# Fitting a helical minibinder to a DUF721 domain

How can a small, highly charged protein cover a row of greasy side chains while accommodating the polar groups beside them? That was the problem posed by this site on a DUF721 domain-containing protein from Bacteroidota. Its largely helical surface mixes leucines and an isoleucine with glutamates, a tyrosine and small residues that let a partner come close.

Target sequence: MRRNKTITLGEALSDLIREYRLGPGLKEATVIGIWESIAGKVITARTKKTYLKDGVLHIYLTSSVVRNELMMLRESLKAQINSRAGEEVIREIMLH

Starting binder, 91 residues: HSLVEEYKPDASRISNIIKAIKKRPSAKEALEPAIKLRSIIRNAIEEEEELEEEGEEGIEFVLEIFESLNEDIEEFIEELEEELEEEEEEQ

Computed backbone of the complex, before any changes:
């Protein structure tokens, strides 16, 4: 017996993610997007690459000054990222 | 409640799903989810165009966002189809 003939946009997206096993790639893209939103244009422009591996968000900066300042903010940035994601998506930030 | 605020999370999610699809290891693995996502986006656009006829505020902005996402996925699908045609010709 069918429950509903029409599904919401969100449900359709969730079905797509599950069917094609897009979860890990989506998690990485989501985390990076949140990070860039928090960091802003200036910091993002000084970022060489970013990736998520084993719960660790790796961020490569081109400026040692920016890197040192972000070091002082790591716990705050981690909390903000996880809060916006609605769950613990990263356990640590590693600055390079 | 602004209609834009209701659709912003979905638009951001679609953008990230496109990025996830683009990271699939081959064109063969990326094509089906890309086509399915395009269908989902097109259905959303059609539903919102009906609201535009009713004069809802903000709907034009929502439509612009979804149409931009649709263009992104369509360009990617064209690239995938070209890559697959080249692979077939090489075999």

All structures and binding effects described here were computed, not measured. Each variant was made from, and compared with, the best design up to that point, which I call the template.

## The polar rim and the first helix

The first variant changed Lys36 to His in the binder's second helix, where the lysine had rested against target Tyr20. Carrying this mutation, the binder was predicted to match the template in binding. The histidine kept the tyrosine contact and also reached target Leu16, suggesting that a ring could stand in for the lysine chain without adding much. It was not retained.

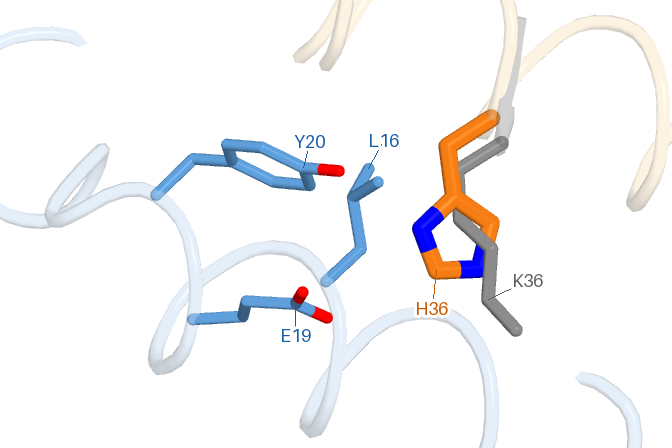
Binder Lys36 to His near target Leu16, Glu19 and Tyr20, with the old side chain in gray, the new one in orange and target residues in blue. Each close-up shows one of several predicted models, with close polar atoms joined by dashes; some don't hold up in repeat predictions, and the text doesn't count them.

Binder Lys23, in the first helix, formed a salt bridge with target Glu28. Changing Lys23 to Val brought predicted binding down. Valine, short and uncharged, made no lasting contact with the target, so the lost charge pair was the likely cost.

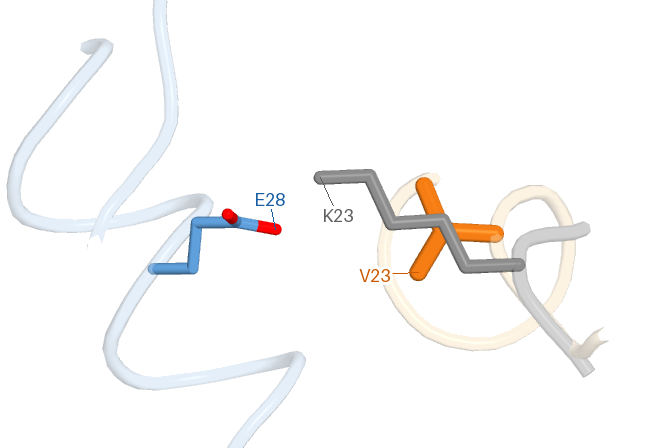
Binder Lys23 to Val, shown with target Glu28.

Next came Asp10 to Tyr together with Ala20 to Val, both in the binder's first helix. The aspartate had touched target Leu9, and the alanine lay against target Gly25 and Leu26. Computed binding deteriorated. The tyrosine added target Gly10, the valine added target Leu22, and binder Arg24 found the backbone of target Tyr20. However, binder Arg13, Lys19 and Ile21 lost their contacts with target Ser14, Ala29 and Leu22, respectively. The extra bulk may have shifted the helix, though neither mutation could be blamed alone.

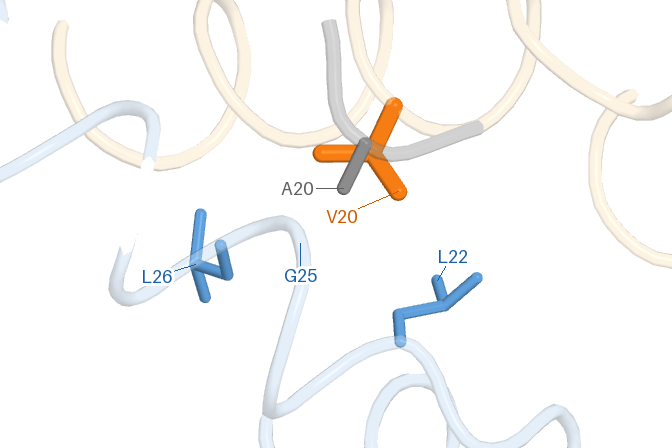
Binder Ala20 to Val beside target Leu22, Gly25 and Leu26.

## The hydrophobic face and its surroundings

Binder Ile40 reached from the second helix to target Ala12, Leu13 and Leu16. With Ile40 to Val in place, the binder was expected to hold the target much as before. Valine kept only the alanine contact, so the isoleucine's reach to the leucines apparently mattered little here. The template stayed unchanged.

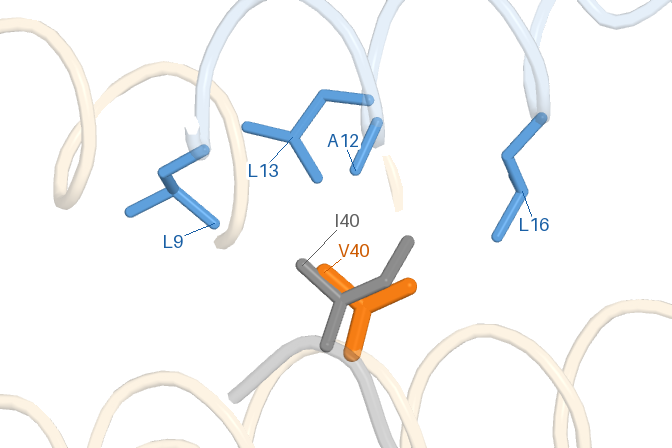
Binder Ile40 to Val among target Leu9, Ala12, Leu13 and Leu16.

The Glu60 to Asp variant altered a residue in the binder's third helix that had no persistent target contact. It was predicted to be neither stronger nor weaker, and was set aside. Aspartate also stayed clear of the target while preserving the charge, which probably explained the indifference.

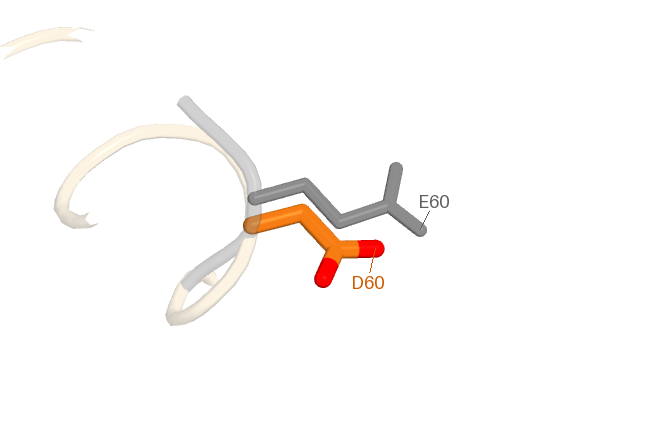
Binder Glu60 to Asp, with no target residue near enough to draw.

Asp10 to Glu was then paired with Ile17 to Val. Binder Asp10 had touched target Leu9, while binder Ile17 sat among target Leu13, Ile17 and Leu26. Carrying both, the binder formed a modelled interaction about as strong as the template's. Glutamate kept the Leu9 contact, valine let go of Leu13, and binder Lys36 gained a hydrogen bond to target Tyr20. Small gains and losses may have cancelled, and neither mutation was kept.

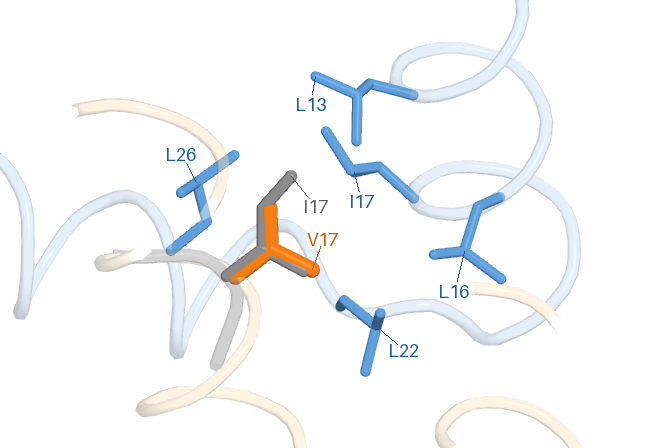
Binder Ile17 to Val with target Leu13, Leu16, Ile17, Leu22 and Leu26.

## The end of the first helix and the adjoining loop

Binder Lys19 lay against target Ala29. Replacing Lys19 with Arg lowered predicted binding. The arginine preserved that contact and added a salt bridge to target Glu36, so the contacts did not explain the result. An exposed charge pair must compete with water, and its presence alone guarantees no benefit.

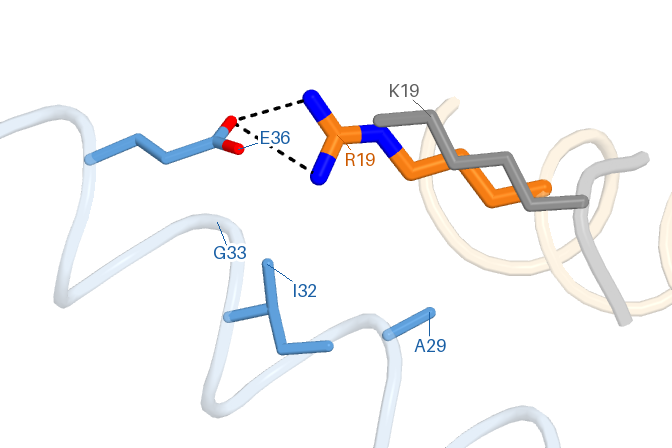
Binder Lys19 to Arg near target Ala29, Ile32, Gly33 and Glu36.

The following variant combined Glu6 to Arg with Arg24 to Leu. Binder Glu6, in the first helix, had no stable target contact, and Arg24, in the loop, only grazed target Tyr20, Arg21 and Leu22. Computed binding improved, and this variant became the template. Arg6 still made no steady contact, but Leu24 settled against target Leu22, and binder Lys36 hydrogen-bonded to target Tyr20. Pairing two leucines was a plausible source of the gain, although the charge reversal at position 6 could also have contributed.

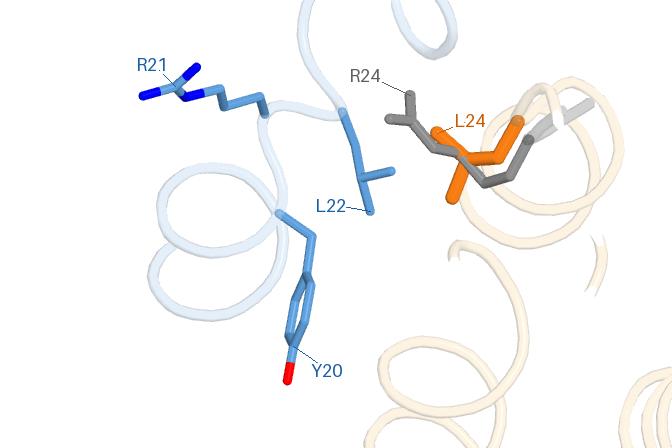
Binder Arg24 to Leu beside target Tyr20, Arg21 and Leu22.

## The middle of the first helix

Binder Ile17, still in contact with target Leu13, Ile17 and Leu26, was changed to Leu. With this mutation, the binder was predicted to grip the target more tightly. Leucine kept those partners and added target Leu22. It has the same volume as isoleucine but branches farther from the backbone, which probably suited this hydrophobic cluster better. Leu17 joined Arg6 and Leu24 in the template.

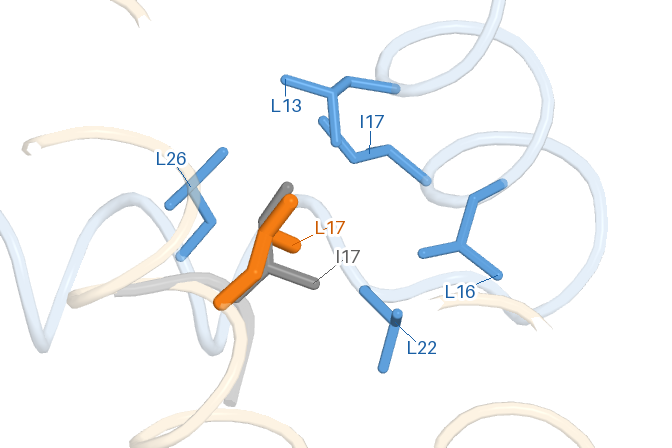
Binder Ile17 to Leu among target Leu13, Leu16, Ile17, Leu22 and Leu26.

The Ala20 to Asp variant was built from this template, in which the binder's alanine sat against target Gly25. It was by far the weaker predicted binder. No reliable bound arrangement emerged, so its contacts could not be read. A glycine lets a neighbouring helix approach very closely, and I suspect this left neither room nor water for a carboxylate.

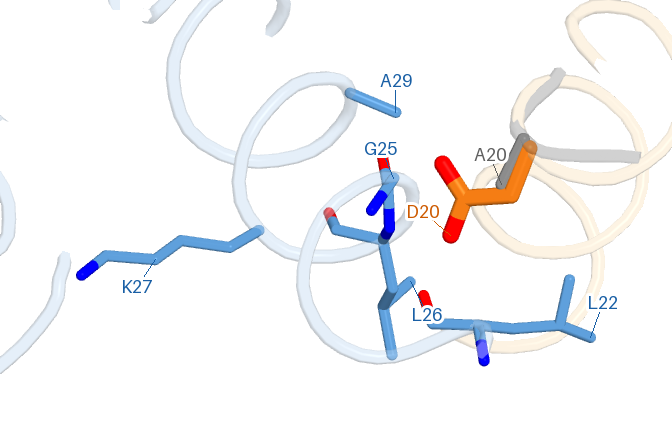
Binder Ala20 to Asp, overlaid on the earlier design's pose, with target Leu22, Gly25, Leu26, Lys27 and Ala29.

Leu17 to Met and Ala20 to Pro were then made together. The binder's leucine had contacted target Leu13, Ile17, Leu22 and Leu26, and its alanine target Gly25. Carrying the pair, the binder formed a much weaker predicted interaction. Methionine gave up Leu13 and Leu22 while picking up target Leu16, and proline touched target Leu22, Gly25 and Leu26. Proline lacks the amide hydrogen needed within a helix, making it the natural suspect, but the methionine's share was not isolated.

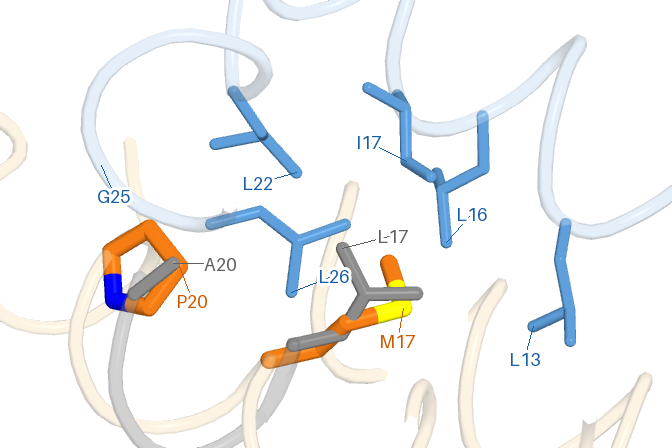
Binder Leu17 to Met and Ala20 to Pro with target Leu13, Leu16, Ile17, Leu22, Gly25 and Leu26.

## Around the target's leucines

Binder Leu37, in the second helix, leaned on target Leu16. Changing Leu37 to Ser reduced predicted binding. Serine scarcely reached that leucine, and binder Leu17 acquired a contact with it while losing target Leu26. The small polar residue seemingly left a gap that the rearranged packing could not make good.

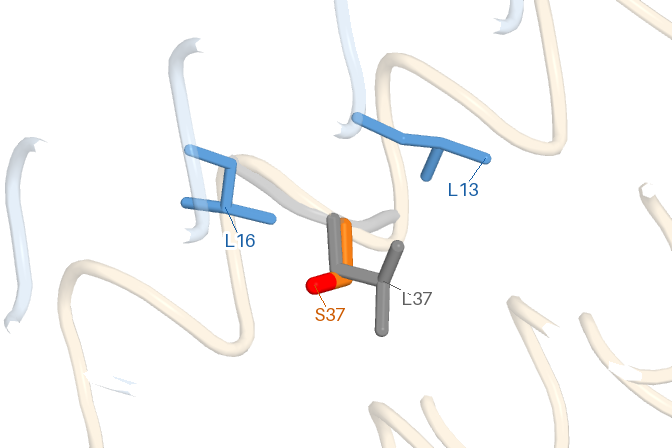
Binder Leu37 to Ser near target Leu13 and Leu16.

In the binder's loop, Leu24, which rested on target Leu22, was changed to Tyr. Modelled binding declined. Tyrosine maintained the contact and added a hydrogen bond to the backbone of target Tyr20, so the contacts gave no clear explanation. A compact aliphatic side chain may simply have fitted better.

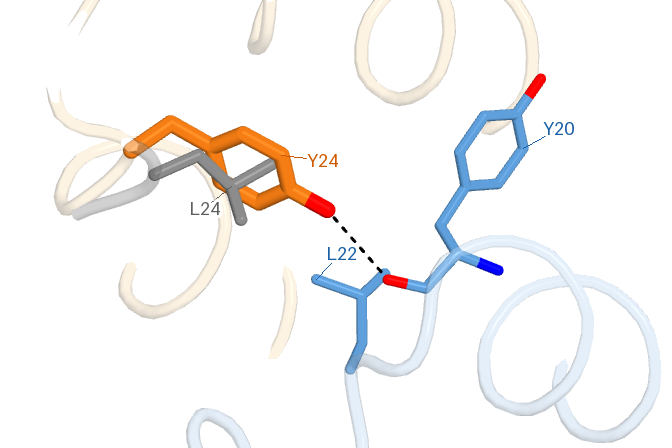
Binder Leu24 to Tyr beside target Tyr20 and Leu22.

Binder Phe66 extended from the third helix to target Leu9. Once Phe66 was changed to Leu, the binder was expected to hold the target more loosely. The new residue no longer engaged the target, although binder Tyr7 now touched Leu9. The ring's longer reach was probably needed from this helix.

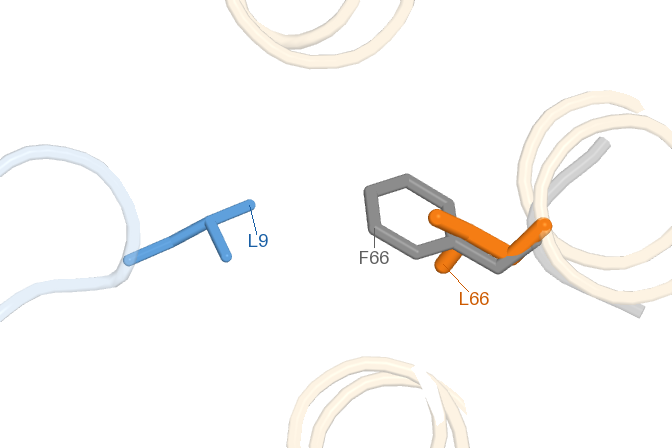
Binder Phe66 to Leu, shown with target Leu9.

The Leu37 to Tyr variant returned to the binder residue lying on target Leu16. It was predicted to be a weaker binder than the template. Tyrosine still touched Leu16, as binder Leu17 now did, but binder Ile40 lost target Leu13 and binder Phe66 lost target Leu9. The ring may have wedged the surfaces apart. Taken with the serine result, this suggested a space sized for leucine.

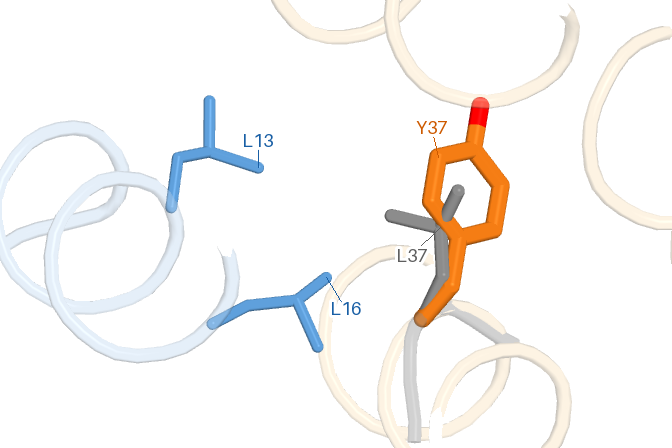
Binder Leu37 to Tyr near target Leu13 and Leu16.

## The flanks of the interface

Asn16 to Leu was combined with Glu32 to Lys. Binder Asn16, in the first helix, had touched target Ala29, while binder Glu32, in the second, lay against target Tyr20 and hydrogen-bonded to it. Carrying both mutations, the binder matched the template in predicted binding. Leucine spread across target Leu26, Ala29 and Thr30. Lysine touched Tyr20 without the hydrogen bond, and binder Lys36 lost the salt bridge it had by then formed with target Glu19. Added packing may have offset the polar losses, and the pair was not adopted.

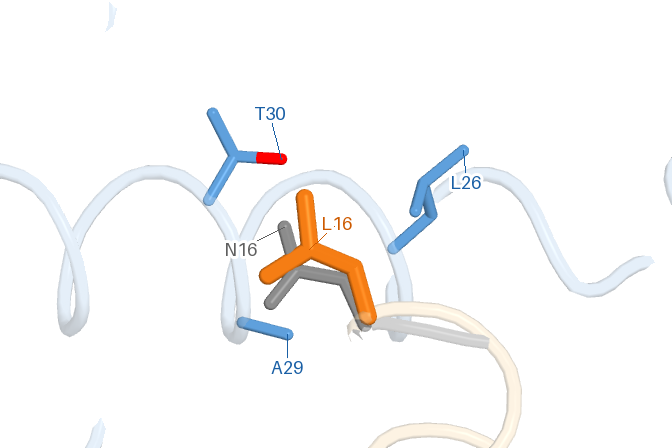
Binder Asn16 to Leu with target Leu26, Ala29 and Thr30.

Arg13 to Met was tested with Glu32 to Trp. Binder Arg13, in the first helix, had covered target Leu13 and hydrogen-bonded to target Ser14, while Glu32 engaged target Tyr20 as before. Computed binding held steady, leaving the template unchanged. Methionine touched target Leu13 and Leu26, tryptophan lay against Tyr20, and both hydrogen bonds were gone. Again, nonpolar contact may have compensated for polar bonds.

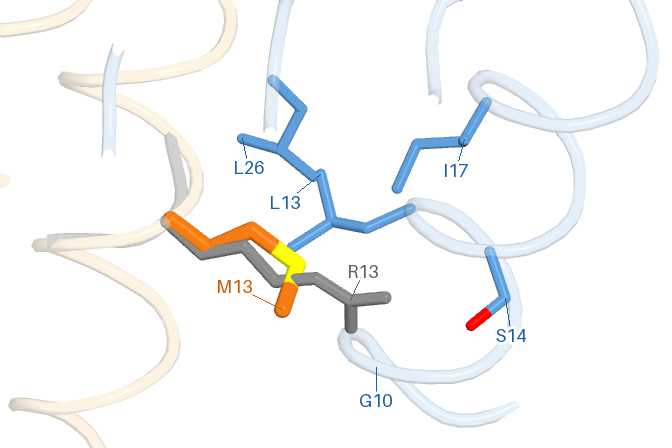
Binder Arg13 to Met near target Gly10, Leu13, Ser14, Ile17 and Leu26.

## What the target asks of a binder

The best design carried Glu6 to Arg, Ile17 to Leu and Arg24 to Leu. It was predicted to bind better than the starting design, with a confidently modelled interface.

Final binder sequence: HSLVERYKPDASRISNLIKAIKKLPSAKEALEPAIKLRSIIRNAIEEEEELEEEGEEGIEFVLEIFESLNEDIEEFIEELEEELEEEEEEQ

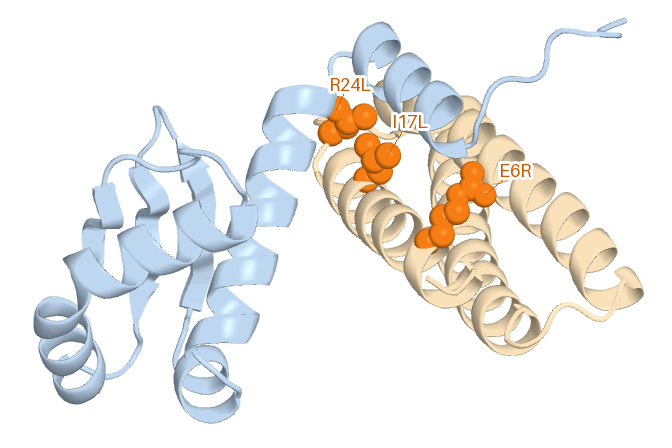
The whole final complex, with the target in pale blue, the binder in pale orange and side chains that differ from the start as orange spheres.

The predictions favored well-fitted hydrophobic side chains over the target's leucines. On the binder, that meant leucine at 17 within the cluster of target Leu13, Ile17, Leu22 and Leu26, leucine at 37 against target Leu16, and phenylalanine at 66 reaching target Leu9. Leucine was also preferred at binder position 24, against target Leu22, although its gain over arginine was seen only alongside Arg6. Opposite target Gly25, the predictions favored alanine at binder position 20. Every variant replacing it fared worse, though only aspartate was tested alone.

At the rim, they favored binder Lys23 paired with target Glu28, and lysine over arginine at binder position 19. Binder positions 36 and 40 tolerated the substitutions tried, as did 13, 16 and 32 within paired mutations. The changes to avoid were a negative charge, and probably proline, at 20, a small polar residue at 37, tyrosine at 24 or 37, and loss of the charge at 23 or the ring at 66. An extra hydrogen bond or salt bridge was not, by itself, enough to improve predicted binding.